The target was a nucleotidyltransferase family protein from an Acidobacteriota bacterium. Its site spanned strand residues and neighboring loops, with a mix of nonpolar, polar and charged side chains.

Target sequence: MIYGDVFERLEAEGVRYVAVGGVAVVLHGHERHVNDLDIVVDPAPAEARRAQAALMSLGFVPTLPLPLEMLTVLTMLDGAGRTVDVFARYHVPFGELWSASERVRAGEGLVRVCSIEHLIRVKRLVTRPDDPKDIEALLAIERARASNKAREADEAGGAKF

Starting minibinder, 84 residues: MREFFEEIRNGPRRQQIIFFRQMLRNVEEFAELNGDPEIVNPFLKVLRALLRILERSDGDDFGDDRDFDRLLDRLAELFEEIVR

Computed backbone of the complex, before any changes:
């Protein structure tokens, strides 16, 4: 995961974030190429500043000379060509997004990821060329998870996957 | 504001292009959600002019350096108006 250090730093600094967009789709299990990381953070000024500072500590620089709490989104760039879009305002309010978010394993660590429901909701509001395929993949993942839950209820629990 | 731009002013042209393209995209996204053209349009004008200078194939035009500096100063003024 080319953004593993970002997630690790955000977790280490106690930053409340939710991964959204293409990386979130990949983290739910749909393999595809992604260039940018999109995250939503708590818009409260102290929390927004902590999120921005955490990314700056990794060498990301802001592309606007304004504090994140005044913005909808701030793009941050590092010297390796990586891009992080940090949203203080999003199509789903942060509290709702956070409450429904999931912890998903990414390598050795866990990443907080936008729920499939919220991902589909946002993709249907802002239709992009890749979104129909992403929605299909997310729905398939959801069906597979429902099937596994039904098997676990049938006392097949404890089997490792 | 002027300090924010100082590092990029002296940086490589390729990095300047990437930086101002991302700034333009963020301004466009801000406009999409907030929708106030009186706030947004001056930024768009300056950013597009900066990118035109930076993306010229000729590169090292002496007159472009002076225009680039003026546009950066104007951009800094626009941001200062927002925070005031």
């Amino acid at each position: 995961m080319i953004y593993g250090d970002v997630f690790e730093r955000l977790e280490a600094e106690g930053v409340r974030y939710v991964a959204v967009g293409g990386v979130a789709v990949v983290l739910h299990g749909h393999e595809r190429h992604v260039n940018d990381l999109d995250i939503v953070v708590d818009p409260a000024p102290a929390e927004a500043r902590r999120a921005q500072a955490a990314l700056m500590s990794l060498g990301f620089v802001p592309t606007l000379p304004l504090p994140l709490e005044m913005l909808t989104v701030l793009t941050m760039l590092d010297g390796a060509g990586r891009t992080v879009d940090v949203f203080a305002r999003y199509h789903v309010p942060f509290g709702e997004l956070w409450s429904a978010s999931e912890r998903v394993r990414a390598g050795e660590g866990l990443v907080r990821v936008c729920s499939i429901e919220h991902l589909i909701r946002v993709k249907r509001l802002v239709t992009r060329p890749d979104d129909p395929k992403d929605i299909e993949a997310l729905l398939a993942i959801e069906r597979a998870r429902a099937s596994n839950k039904a098997r676990e209820a049938d006392e097949a629990g404890g089997a490792k996957f | 504001m002027r300090e924010f731009f100082e590092e990029i002013r002296n940086g490589p042209r390729r990095q300047q292009i990437i930086f101002f393209r991302q700034m333009l995209r963020n301004v466009e996204e801000f406009a999409e959600l907030n929708g106030d053209p009186e706030i947004v349009n001056p930024f768009l004008k300056v950013l597009r002019a900066l990118l035109r200078i930076l993306e010229r194939s000729d590169g090292d035009d002496f007159g472009d350096d002076r225009d680039f500096d003026r546009l950066l100063d104007r951009l800094a003024e626009l941001f200062e108006e927002i925070v005031r």

All structures and binding effects described here were computed, and none was measured. Each variant was built on, and compared with, the best design so far, called the baseline. Changes always refer to binder residues.

## Variant 1: M23->Q

M23 sat in helix 2 of the starting design, which had no reliable pose from which to read contacts. With glutamine there, computed binding went down. The pose remained uncertain, so contacts could not explain the loss.

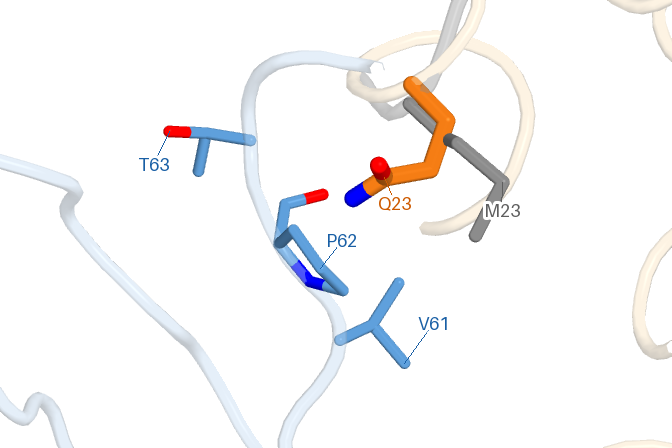
M23->Q near target V61, P62 and T63, with the old binder laid onto the new pose, the old side chain gray, the new one orange and target residues blue. The close-ups each come from a single predicted structure, whose polar contacts are dashed; the text follows the consensus of the predictions, so the two can differ.

## Variant 2: M1->V

M1, in the binder's opening loop, likewise had no contacts that could be trusted. Valine was predicted to be advantageous, and this variant became the baseline. A credible pose emerged, with V1 against target P65. A compact nonpolar side chain may suit the proline ring, though one contact hardly explains a whole pose.

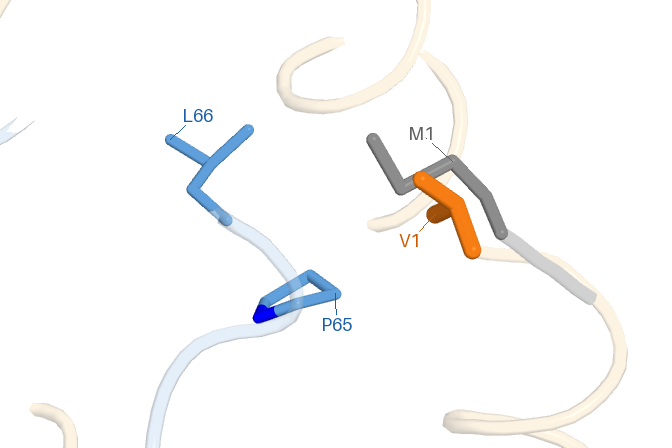
M1->V beside target P65 and L66.

## Variant 3: F19->H

F19, in helix 2, rested against target T63. The histidine variant was predicted to bind more weakly and was dropped. H19 only grazed T63. Elsewhere, binder N26 gained a hydrogen bond to target T75, while binder L33 lost touch with target V73. The smaller, more polar ring probably packed less well in this setting.

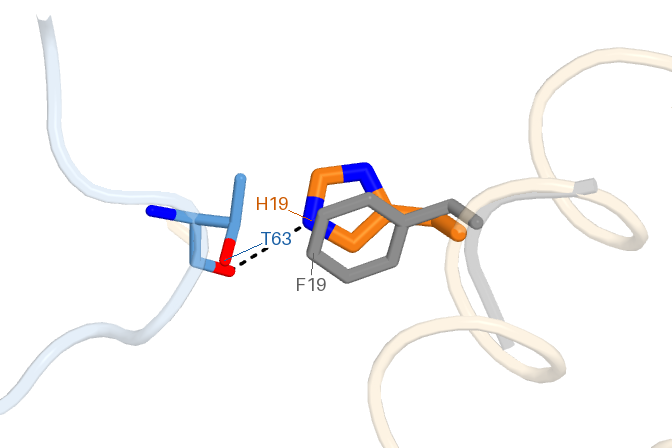
F19->H beside target T63, with the old binder laid onto the new pose.

## Variant 4: F19->H + L33->M

In the baseline, F19 met target T63, and L33, farther along helix 2, nestled against target V73, F87 and H91. The predicted effect of the pair was negative. H19 made no lasting contact, while M33 kept F87 and H91, gave up V73 and reached T72 and Y90. Binder N26 lost its hydrogen bonds to T63 and the V73 backbone. Since F19->H was already unfavorable alone, methionine's share was unclear.

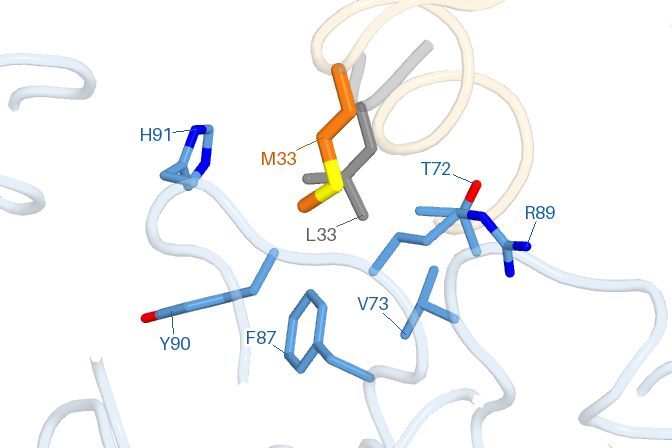
L33->M among target T72, V73, F87, R89, Y90 and H91.

## Variant 5: F4->L + L33->V

F4, in helix 1, covered target T63, L64 and P65, while L33 lay on V73, F87 and H91. Computed binding fell sharply, and the binder no longer had a dependable pose. Both changes kept nonpolar character but reduced size, so they may have left gaps at separate patches. Neither could be blamed alone.

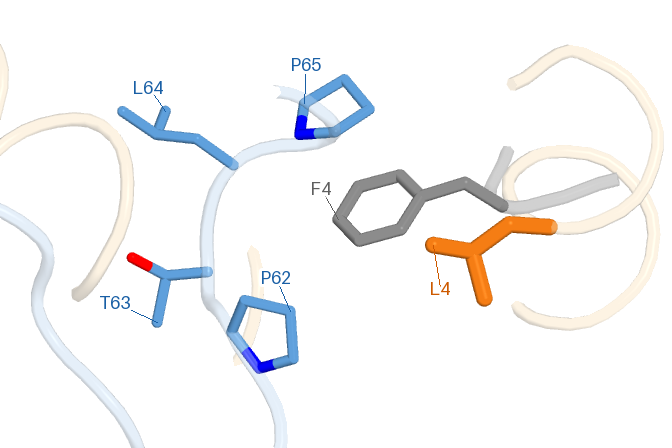
F4->L near target P62, T63, L64 and P65, with the variant laid onto the earlier design's pose.

## Variant 6: E29->L + N34->T

Both positions lay in helix 2. E29 sat close to the similarly charged target D85, and N34 just brushed target R89. This variant was predicted to bind much more tightly, and both changes were carried forward. L29 lay against target V73, D85 and F87, whereas T34 had no persistent contact. Trading charge repulsion for nonpolar packing was the likely source of the gain, although L29 was never tested separately.

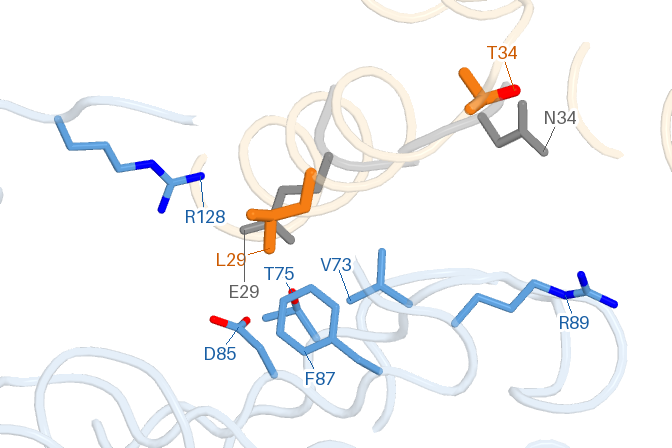
E29->L + N34->T with target V73, T75, D85, F87, R89 and R128.

## Variant 7: F30->R + F79->Y

F30, in helix 2, touched target T72, and F79, in helix 4, lay across target L64, P65 and L66. Together the changes were computed to be strongly unfavorable. The pose shifted, with R30 close to the positive target R89. Y79 hydrogen-bonded to the P65 backbone but left L64, and binder V1 and F4 also lost contacts with that loop. Charge repulsion, disturbed loop packing or both could have been responsible.

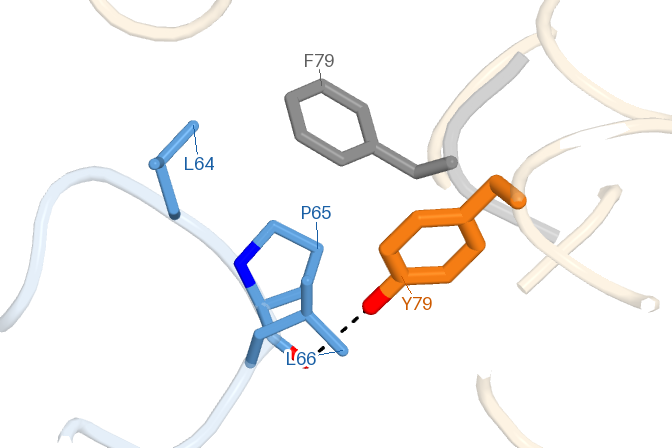
F79->Y beside target L64, P65 and L66.

## Variant 8: R25->N + N26->M

In helix 2, R25 formed salt bridges with target D36 and D85. N26 hydrogen-bonded to target T63 and the backbones of V73 and T75, and also fitted against L64, L74 and T75. Replacing both was predicted to be severely damaging, and no trustworthy pose remained. Methionine cannot reproduce an amide's hydrogen bonding, which offered a plausible explanation, but the salt bridges were removed at the same time.

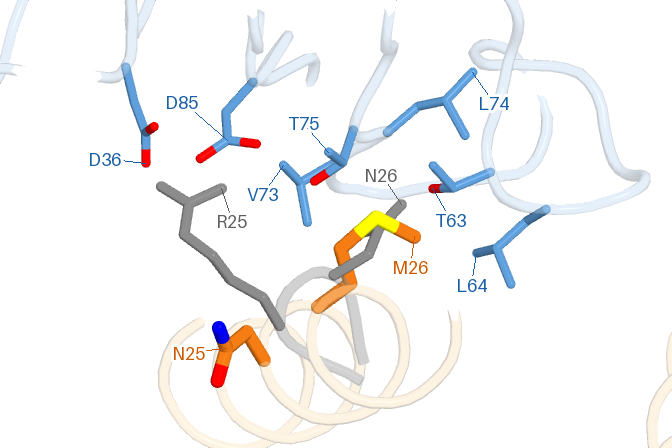
R25->N + N26->M with target D36, T63, L64, V73, L74, T75 and D85.

## Variant 9: R25->H

Here R25, the partner of target D36 and D85, was changed alone. Computed binding went up, making this the baseline. H25 hydrogen-bonded to D85 and settled against it and target T75. A compact ring combining packing with a hydrogen bond apparently served better than a long, flexible cation. The salt bridges were therefore dispensable, which cast more suspicion on N26->M in variant 8.

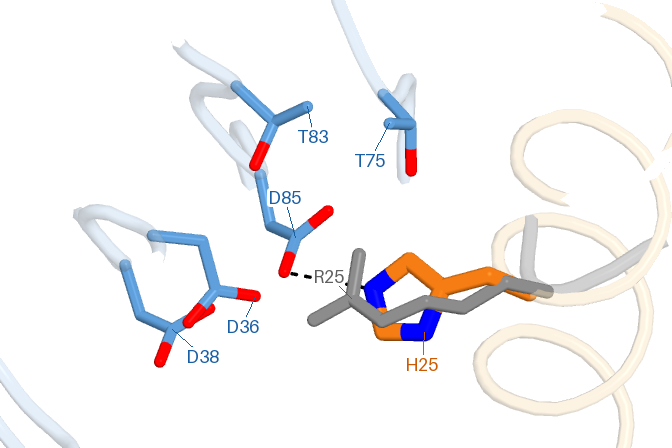
R25->H near target D36, D38, T75, T83 and D85.

## Variant 10: F19->H

F19 still leaned on target T63, now in a baseline containing H25, L29 and T34. Histidine was predicted to be tolerated, with about the same binding, and the baseline kept F19. H19 maintained the packing on T63 and hydrogen-bonded to its backbone. That may have offset the cost seen in variant 3, suggesting that a change's effect depends on the surrounding interface.

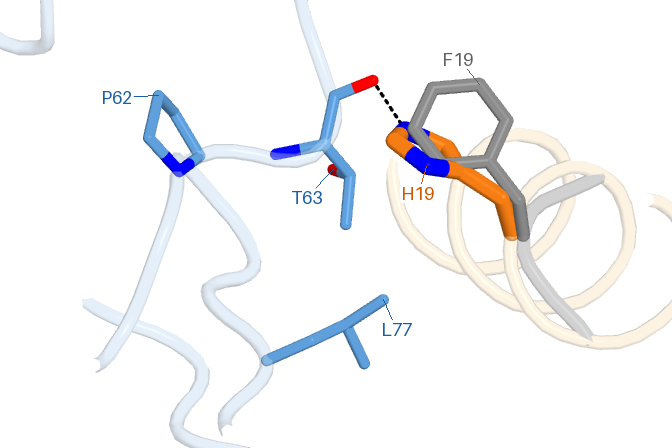
F19->H near target P62, T63 and L77.

## Variant 11: H25->D + L33->V

H25 contacted target T75 and hydrogen-bonded to D85, while L33 sat among target V73, F87, Y90 and H91. The variant was predicted to bind far more weakly and had no well-defined pose. Aspartate would bring a negative charge toward D85, and valine might be too short for the aromatic cluster. L33->V had also featured in the large loss of variant 5, but never appeared alone.

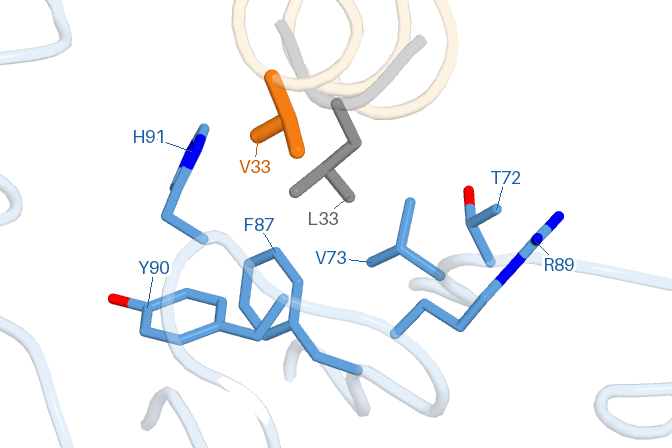
L33->V among target T72, V73, F87, R89, Y90 and H91, with the variant laid onto the earlier design's pose.

## Variant 12: F4->V + N26->E

F4 spanned target T63 through P65, and N26 made its hydrogen bonds to target T63 and the V73 and T75 backbones. The predicted effect was strongly negative, leaving the binder's placement uncertain. Valine offers much less surface than phenylalanine. Glutamate is longer than asparagine, charged and unable to donate a side-chain hydrogen bond, so either change might have unsettled the interface.

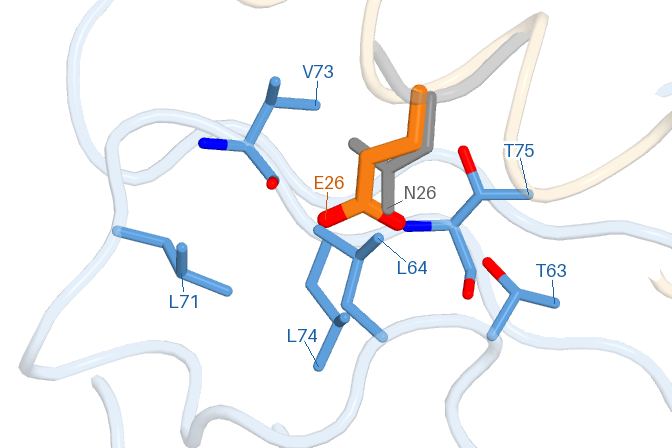
N26->E near target T63, L64, L71, V73, L74 and T75, with the variant laid onto the earlier design's pose.

## Variant 13: N26->Y + F30->S

N26 linked target T63 to the strand bearing V73 and T75, and F30, one helical turn away, rested on target T72. Computed binding dropped steeply, and no convincing pose was found. Tyrosine was probably too bulky for the space asparagine occupied, while serine would supply little of the phenyl ring's packing. Their effects could not be separated.

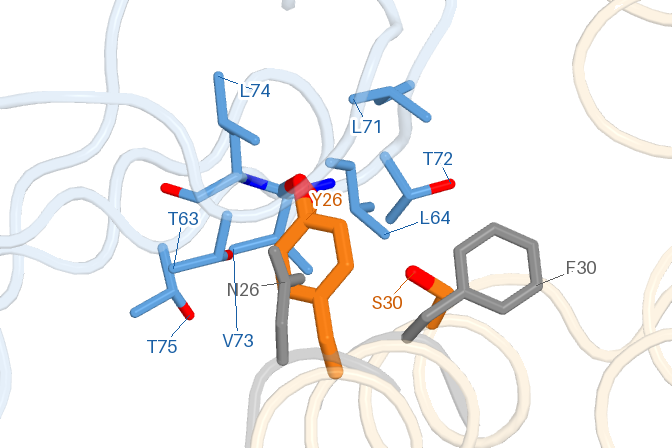
N26->Y + F30->S with target T63, L64, L71, T72, V73, L74 and T75.

## Variant 14: F4->I + L33->F

F4 lay along target T63, L64 and P65, and L33 met target V73, F87, Y90 and H91. This combination was computed to be highly unfavorable. I4 retained only a faint touch on P65, and F33 kept the aromatic partners but lost V73. Binder M23 gained contact with T63, evidently too little to compensate. Both patches seemed to need a particular shape as well as nonpolar character.

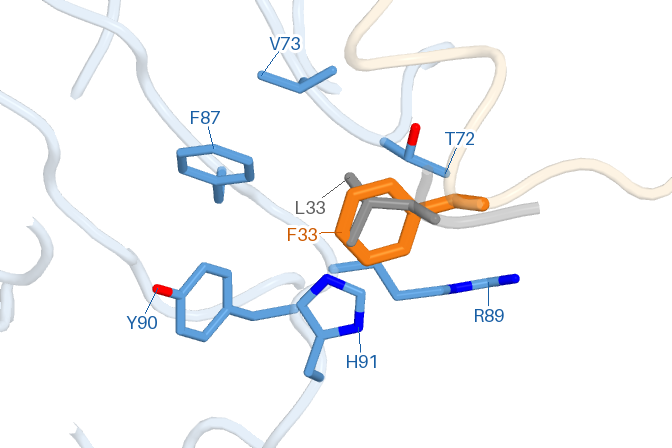
L33->F among target T72, V73, F87, R89, Y90 and H91.

## Variant 15: E6->D + Q22->G

E6, in helix 1, had no consistent target contact, and Q22, in helix 2, touched target T83. The pair was predicted to be advantageous, and both changes were kept. D6 also lacked a stable contact, G22 lightly skimmed target T63, T75 and L77, and binder M23 now reached T63. Removing the glutamine side chain may have let the helix sit closer, though neither change was isolated.

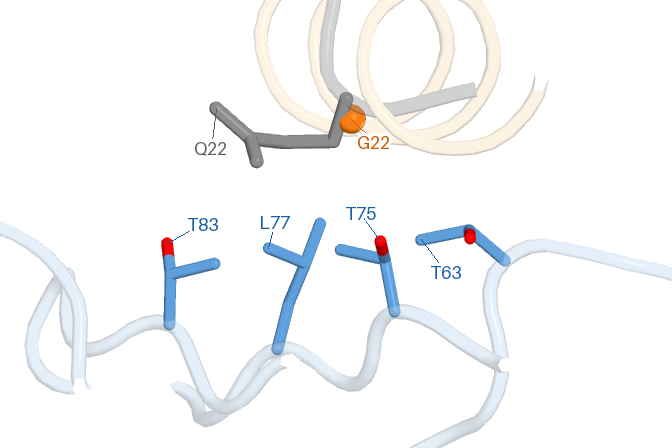
Q22->G near target T63, T75, L77 and T83.

## What the predictions favored

Variant 15 was the best design overall, carrying M1->V + E6->D + Q22->G + R25->H + E29->L + N34->T. It was predicted to bind far more tightly than the start, with a confidently modelled interface.

Final sequence: VREFFDEIRNGPRRQQIIFFRGMLHNVELFAELTGDPEIVNPFLKVLRALLRILERSDGDDFGDDRDFDRLLDRLAELFEEIVR

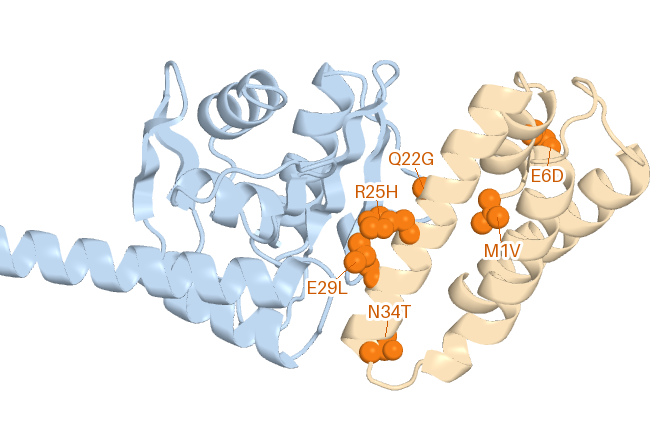
The whole final complex, with the target pale blue, the binder pale orange and side chains that differ from the start as orange spheres.

The predictions favored nonpolar coverage of the target's P62 to L66 loop, supplied by binder V1, F4, F5, F19, M23, F79 and V83. Position 4 appeared to need a broad aromatic ring, while position 19 tolerated histidine only in the later baseline.

Along helix 2, they favored a small residue at 22, histidine at 25 to pair with target D85, and asparagine at 26 to hydrogen-bond with T63 and the strand backbone. Leucines at 29 and 33 covered target V73 and F87, with L33 extending to Y90 and H91. Binder F30 covered T72, and binder E32 formed a salt bridge with target R128, although position 32 was never varied.

The computed results argued against negative charge near target D85, positive charge near target R89, smaller side chains at 4 or 30, and replacement of N26 or L33. Because these warnings came from paired changes, they were less certain for any single position.